# Minibinder design against a DinB family protein

This site on a DinB family protein posed a problem of mixed chemistry. Its helices presented leucines and aromatic rings among charged side chains, so a binder had to cover nonpolar surface while leaving polar groups with partners or access to water. All structures and binding outcomes here were computed, and none was tested by experiment.

Target sequence: MGELLEHIAIICEADWRIANEATQEEMETFYANVSYKTIKSIENGLMTNFHSLKNNYMKLSDTELLSRTTSYWGVTYTRYEWLLEILAHVYHHRGQLHAMLVHCYNQDPKILMFE

Starting minibinder, 94 residues: QKLKKLSPKERKKFRKVLKEIFKLIEKFNISLLTGKGSKNDKEELKKILKKHYKVYSKYYDSFANAKEILKAFGFSEKEQKEILKELKKIAKEN

Co-folded model of the target and the binder:
């Protein structure tokens, strides 16, 4: 549960780095340095990483948005298309978390516990 | 494949769609905090994809990635085929 929440909290920052051609080694270093020890820190990380992603994308030139980048595992998209992949990733993991909490607790989860 | 410059009108449209995508990302992030899902999430995803490809296809002949993007959203193979057909129709109307 905590590992999934940490993963969800970093999606926007991790995927930003991937969309900008972060190497496998750079991503491993990034993951190794992530530490969210409380529910409150996970909530803050989720919002901080979202706002950082939005600010970074809003600063991109049109040329940069339409330029192609390649992930370290060989997938190539424009940065605009990477944003669609990021949207899909956030949507997918939100659904995974919701299903896990419903399955484990037999009711709509208390996501409000993120304080 | 050549990178195309955007006219001021086209730039405004791209920036509008970009902002709408971020509203969806924010919505899905916020739903983790409130415990509420949206019953219309798949329809909103289809709507934003149509808006994106309507603008994007003018500048980038880029249906090569569309099926993989649809797969990432979790659409079934049948839905992927149907949506891709709709996206290509929208692009032709440009």
């Amino acid at each position: 549960m905590g590992e999934l929440l940490e993963h969800i909290a970093i999606i926007c920052e991790a995927d930003w780095r991937i969309a900008n051609e972060a190497t496998q080694e750079e991503m491993e270093t990034f993951y190794a340095n992530v530490s969210y020890k409380t529910i409150k820190s996970i909530e803050n990380g989720l919002m901080t990483n979202f706002h950082s992603l939005k600010n970074n994308y809003m600063k991109l030139s049109d040329t940069e948005l339409l330029s192609r980048t390649t992930s370290y595992w060989g997938v190539t998209y424009t940065r605009y298309e990477w944003l669609l992949e990021i949207l899909a990733h956030v949507y997918h993991h939100r659904g995974q978390l919701h299903a896990m909490l419903v399955h484990c607790y037999n009711q709509d989860p208390k996501i409000l516990m993120f304080e | 494949q050549k990178l195309k410059k955007l006219s001021p009108k086209e730039r405004k449209k791209f920036r509008k769609v970009l902002k709408e995508i971020f509203k969806l990302i924010e919505k899905f992030n916020i739903s983790l905090l409130t415990g509420k899902g949206s019953k219309n999430d798949k329809e909103e995803l289809k709507k934003i994809l149509k808006k994106h490809y309507k603008v994007y296809s003018k500048y980038y002949d880029s249906f090569a990635n569309a099926k993989e993007i649809l797969k990432a959203f979790g659409f079934s193979e049948k839905e992927q085929k149907e949506i891709l057909k709709e996206l290509k129709k929208i692009a032709k109307e440009n």

Mutations refer to the binder. Each trial was made on, and compared with, the incumbent, the best design up to that point.

Trial 1. H52F+I69V gave a better predicted binder and became the incumbent. In binder helix 2, Phe52 kept histidine's contacts with target Tyr80 and Leu84 and added Glu81. In helix 3, the smaller Val69 retained target Leu84 but left Tyr77 and Glu81. A nonpolar ring plausibly suited the Tyr80 and Leu84 surface, though neither mutation was tested alone.

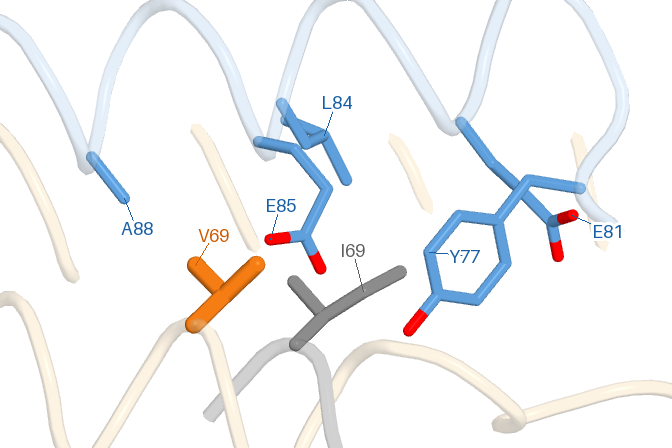
I69V beside target Tyr77, Glu81 and Leu84, with the old side chain gray, the new one orange and target residues blue. Dashes in these pictures mark polar contacts in a single prediction; some don't hold up in repeat predictions, and the text doesn't count them.

Trial 2. F14Y+L24S+L32V left computed binding about level, and the incumbent stayed. Along binder helix 1, Tyr14 preserved phenylalanine's contacts, Ser24 nearly lost target Leu87, and Val32 exchanged target Arg94 and Leu97 for Leu46. The lost contacts were apparently dispensable or offset by new ones.

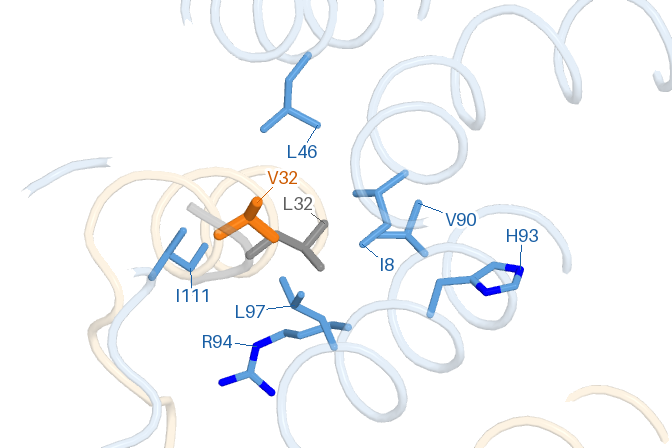
L32V among target Ile8, Leu46, Arg94 and Leu97.

Trial 3. With V17H+K19R+Y60Q, computed binding went down. Binder loop residue Tyr60 had rested against target Leu66 and Thr78 and hydrogen-bonded to the Leu66 backbone, whereas glutamine only grazed both residues. Binder positions 17 and 19 kept their contacts, making the missing tyrosine the likeliest cause.

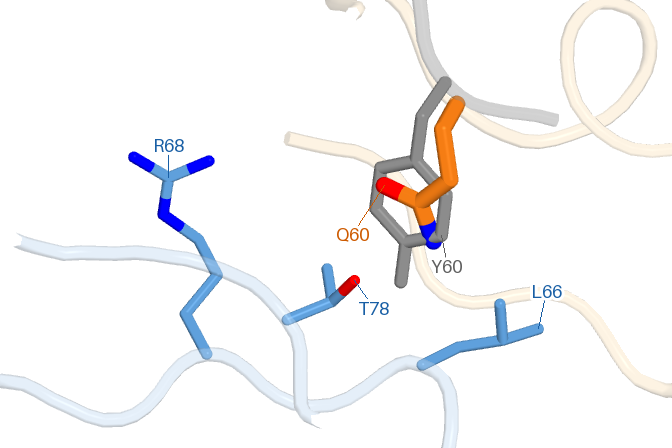
Y60Q with target Leu66, Arg68 and Thr78.

Trial 4. F22L+L24F made little difference to predicted binding and was not kept. In binder helix 1, Leu22 gave up the ring's contacts with target Phe50, Leu53 and Tyr57, held Lys54 and Leu83, and reached Met58. Binder Phe24 met target Leu87, as leucine had. Both positions seemed to accept hydrophobic groups of differing size.

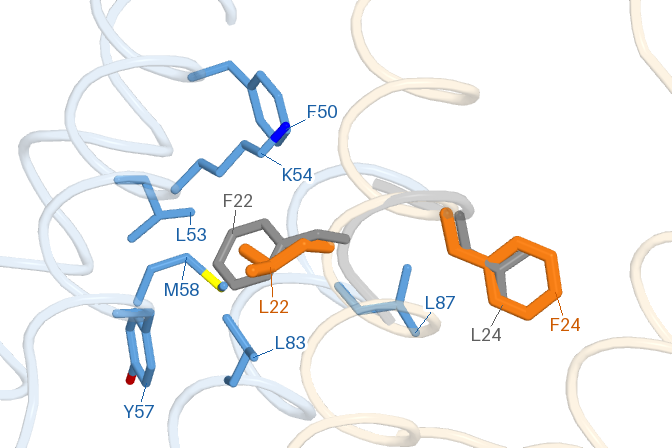
F22L+L24F near target Phe50, Lys54, Met58, Leu83 and Leu87.

Trial 5. L6Y+F22Y+L49R was expected to be a much weaker binder. It could not be placed reliably on the target, so its contacts were unknown. Binder Leu6 had touched target Asp62 and Leu66, and binder Leu49 had covered target Leu84. A charge beside Leu84, a hydroxyl in the largely nonpolar pocket around binder position 22, or extra bulk at position 6 could each have been costly.

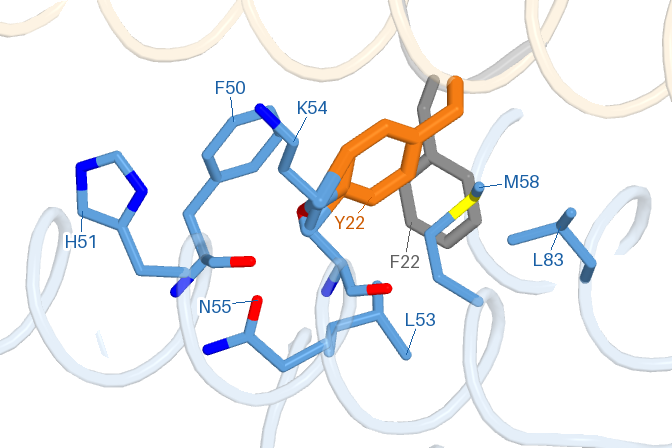
F22Y with target Phe50, Leu53, Lys54, Met58 and Leu83.

Trial 6. F14I+R15Y+I25Y produced a poorer predicted binder. In binder helix 1, Ile14 lost target Leu66, and Tyr15 could not replace arginine's salt bridge to target Asp62. Binder Tyr25 left target Leu83 but extended to Cys12, Ile86 and Val90. That wider reach either failed to repay the losses or carried its own cost.

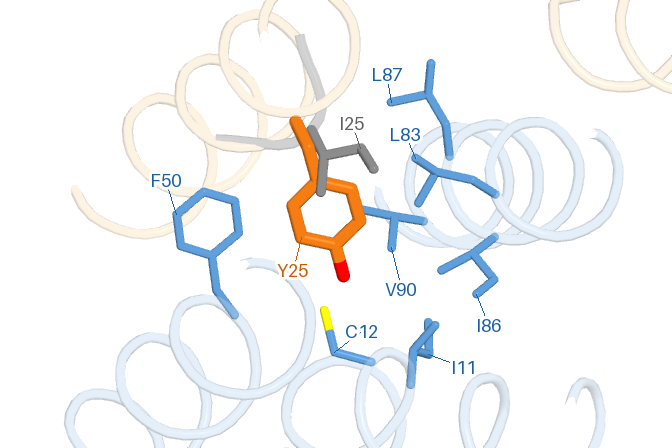
I25Y among target Cys12, Phe50, Ile86, Leu87 and Val90.

Trial 7. L49N+F52A sent computed binding sharply down. In binder helix 2, Asn49 no longer held target Leu84, while Ala52 still touched Tyr80 and Leu84 but lost Glu81. Trading two large hydrophobic groups for an amide and a methyl probably left this patch poorly covered.

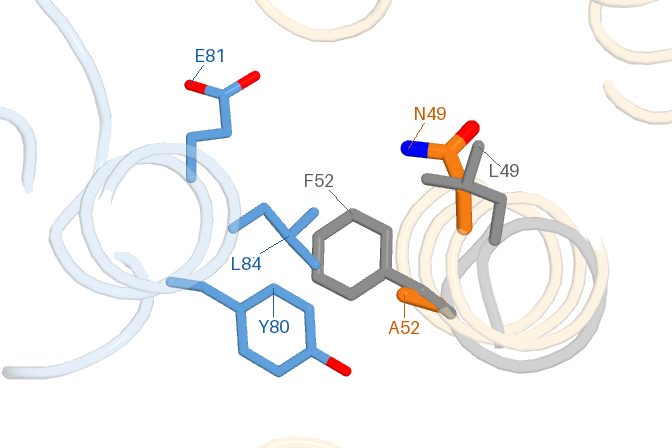
L49N+F52A beside target Tyr80, Glu81 and Leu84.

Trial 8. R11K+E26P was a poorer predicted binder. Binder Arg11 had formed a salt bridge with target Asp62, which the shorter lysine scarcely reached despite its matching charge. Binder Pro26 still met target Phe50, but proline may have distorted helix 1, since neighbouring Ile25 lost target Leu83 and Leu87.

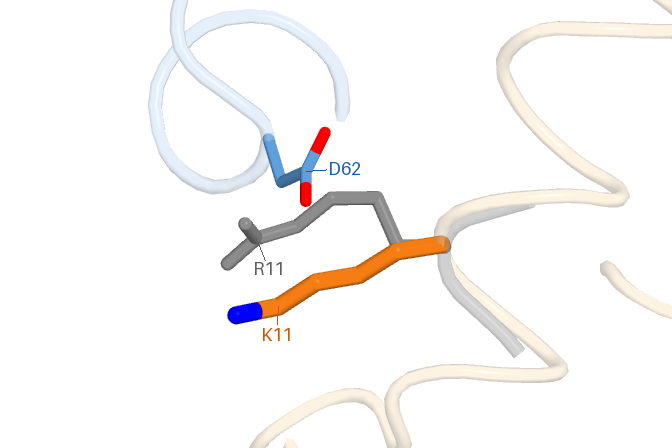
R11K and target Asp62.

Trial 9. After F22L+S31P, computed binding was essentially unchanged, and the incumbent remained. Binder Leu22 again traded target Phe50, Leu53 and Tyr57 for Met58. Binder Ser31 had only brushed target Arg94, and proline lay just as lightly against Leu46 and Phe114, suggesting a peripheral position.

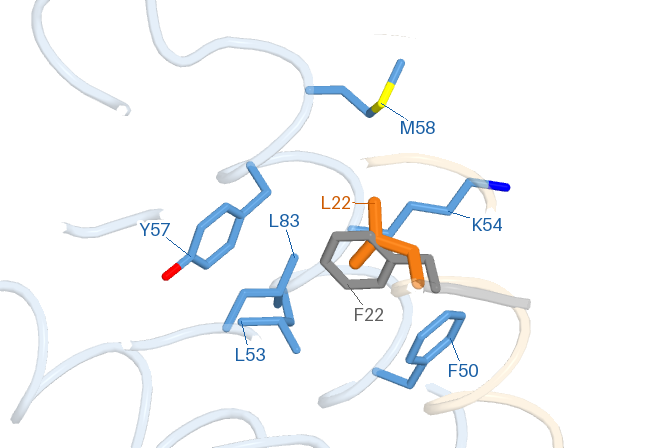
F22L with target Phe50, Leu53, Tyr57 and Met58.

Trial 10. F22M+E26K was expected to bind about as well as the incumbent and was not adopted. Binder Met22, flexible and nonpolar, kept the ring's partners apart from target Phe50. Binder Lys26 leaned on Phe50 as glutamate had, so the sign of the charge seemed unimportant there.

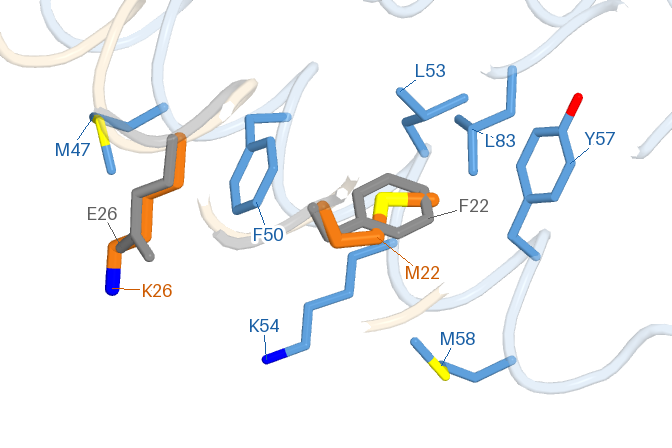
F22M+E26K near target Phe50, Leu53, Lys54, Tyr57 and Leu83.

Trial 11. K19R+A64P left predicted binding much the same, so neither mutation was retained. Binder Arg19 lay against target Met58 like the lysine before it, presumably through their similar aliphatic stems. Binder loop position 64 made no lasting target contact with either side chain.

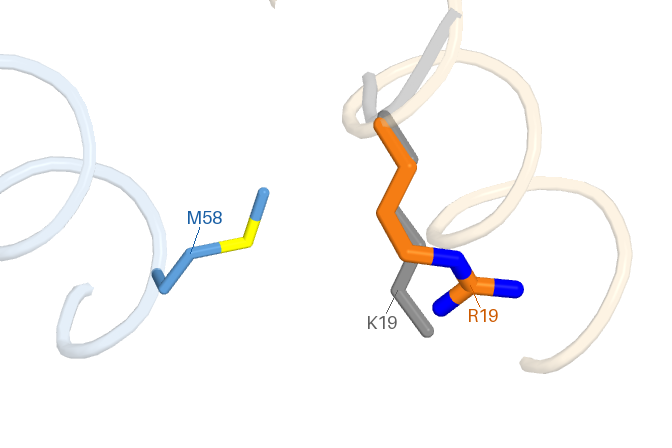
K19R and target Met58.

Trial 12. With N29F+L45A+K50I, computed binding went up, and this design became the incumbent. In binder helix 1, Asn29 had touched only target Leu46, while phenylalanine also reached Cys12, Phe50 and Val90. In helix 2, Ala45 gave up leucine's contacts with target Leu87 and Tyr91, and binder position 50 stayed off the interface. Filling the nonpolar recess with Phe29 was the likeliest benefit, although no variant isolated it.

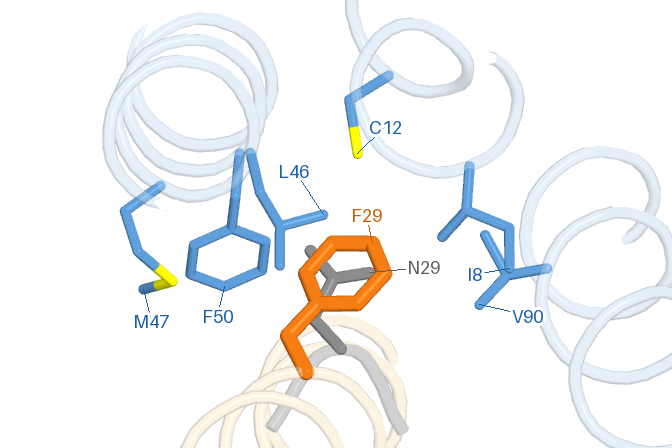
N29F among target Cys12, Leu46, Phe50 and Val90.

Trial 13. F52M+N65H yielded a poorer predicted binder. Binder Met52 still touched target Tyr80 and Leu84, but without a flat aromatic face. In helix 3, binder His65 kept asparagine's neighbours yet lost its hydrogen bond to target Glu85. Either change could have accounted for the decline.

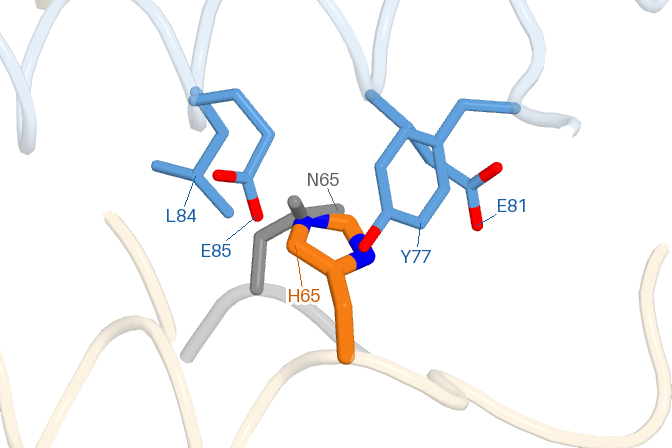
N65H beside target Tyr77, Glu81, Leu84 and Glu85.

Trial 14. K27Y+Y53F was expected to be a weaker binder. Binder position 27 lost a glancing contact with target Tyr91, and position 53, in helix 2, came away from target Leu84. The hydrogen bond from binder Ser38 to target Arg94 also disappeared. These small shifts did not single out a cause.

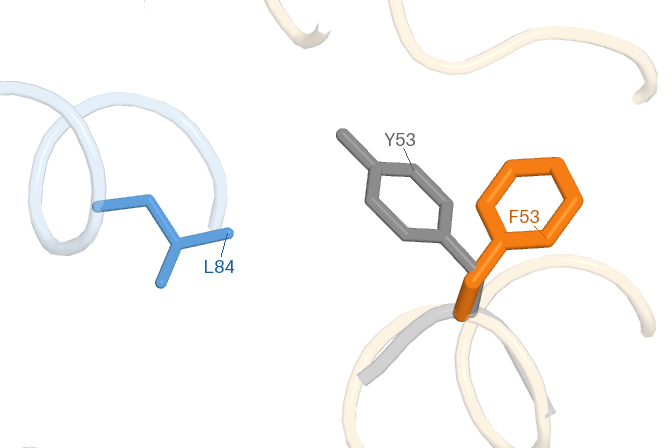
Y53F and target Leu84.

Trial 15. F22L+F28D+F52Y was a far poorer predicted binder. In helix 1, binder Phe28 had lain among target Ile8, Val90, Tyr91 and Arg94, and aspartate lost Ile8 and Tyr91. Binder Leu22 shed the contacts it had lost in earlier, neutral trials, so suspicion fell on the carboxylate in largely nonpolar surroundings. Binder Tyr52 kept its partners, though its hydroxyl may also have hurt.

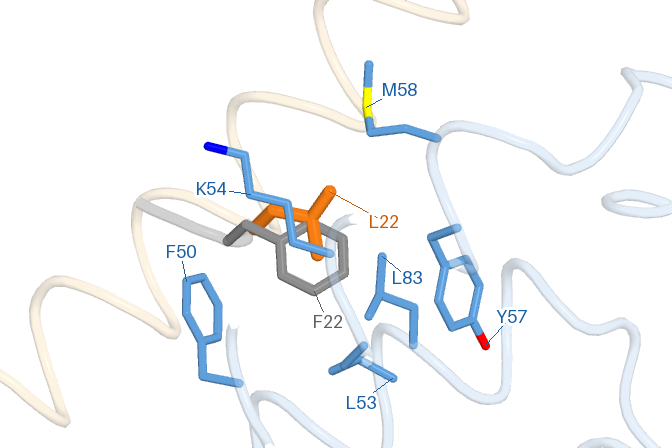
F22L near target Phe50, Lys54, Met58 and Leu83.

Trial 16. L18I+F22W+F28R drove computed binding steeply down. Binder Ile18 and Trp22 kept their predecessors' partners, but Arg28 held none of the ring's contacts, and nearby binder Leu24 lost target Tyr91. This again pointed to a need for nonpolar bulk at position 28, without ruling out crowding by tryptophan.

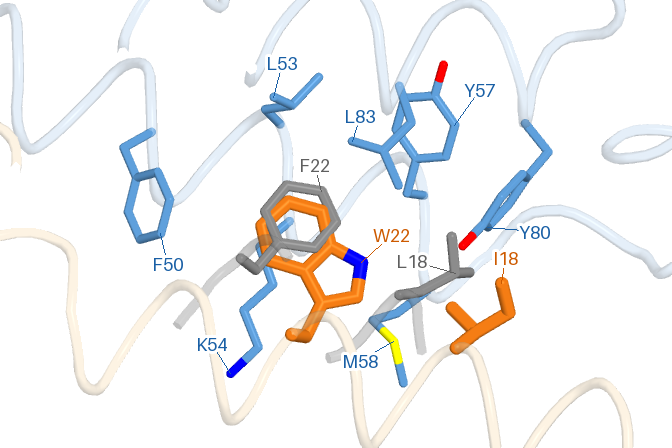
L18I+F22W with target Phe50, Tyr57, Met58, Tyr80 and Leu83.

The best design came from trial 12 and carried N29F+L45A+K50I+H52F+I69V. It was a far better predicted binder than the start, with a confidently modelled interface.

Final sequence: QKLKKLSPKERKKFRKVLKEIFKLIEKFFISLLTGKGSKNDKEEAKKILIKFYKVYSKYYDSFANAKEVLKAFGFSEKEQKEILKELKKIAKEN

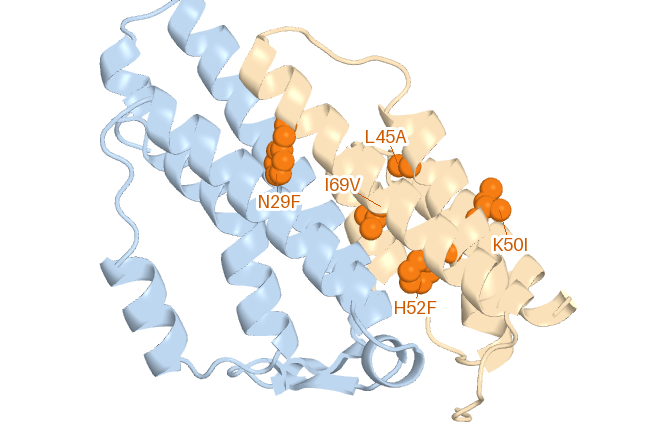
The final complex, with the target pale blue, the binder pale orange and side chains that differ from the start as orange spheres.

The predictions favored a broad hydrophobic face, though the role of each position was inferred from combined mutations. On binder helix 1, this meant phenylalanines at 28 and 29 against target Ile8, Cys12, Leu46, Phe50, Val90 and Tyr91, plus phenylalanine, leucine or methionine at 22. On helix 2, it meant binder Leu49 and Tyr53 on target Leu84, with Phe52 spanning target Tyr80 and Leu84.

Around that face, the predictions favored specific polar partners: binder Arg11 and Arg15 for target Asp62, binder Tyr60 for the target Leu66 backbone, and binder Asn65 for target Glu85. They disfavored designs with charge at binder position 28, polar or charged groups at 49, a small side chain at 52, or replacements that broke those salt bridges and hydrogen bonds.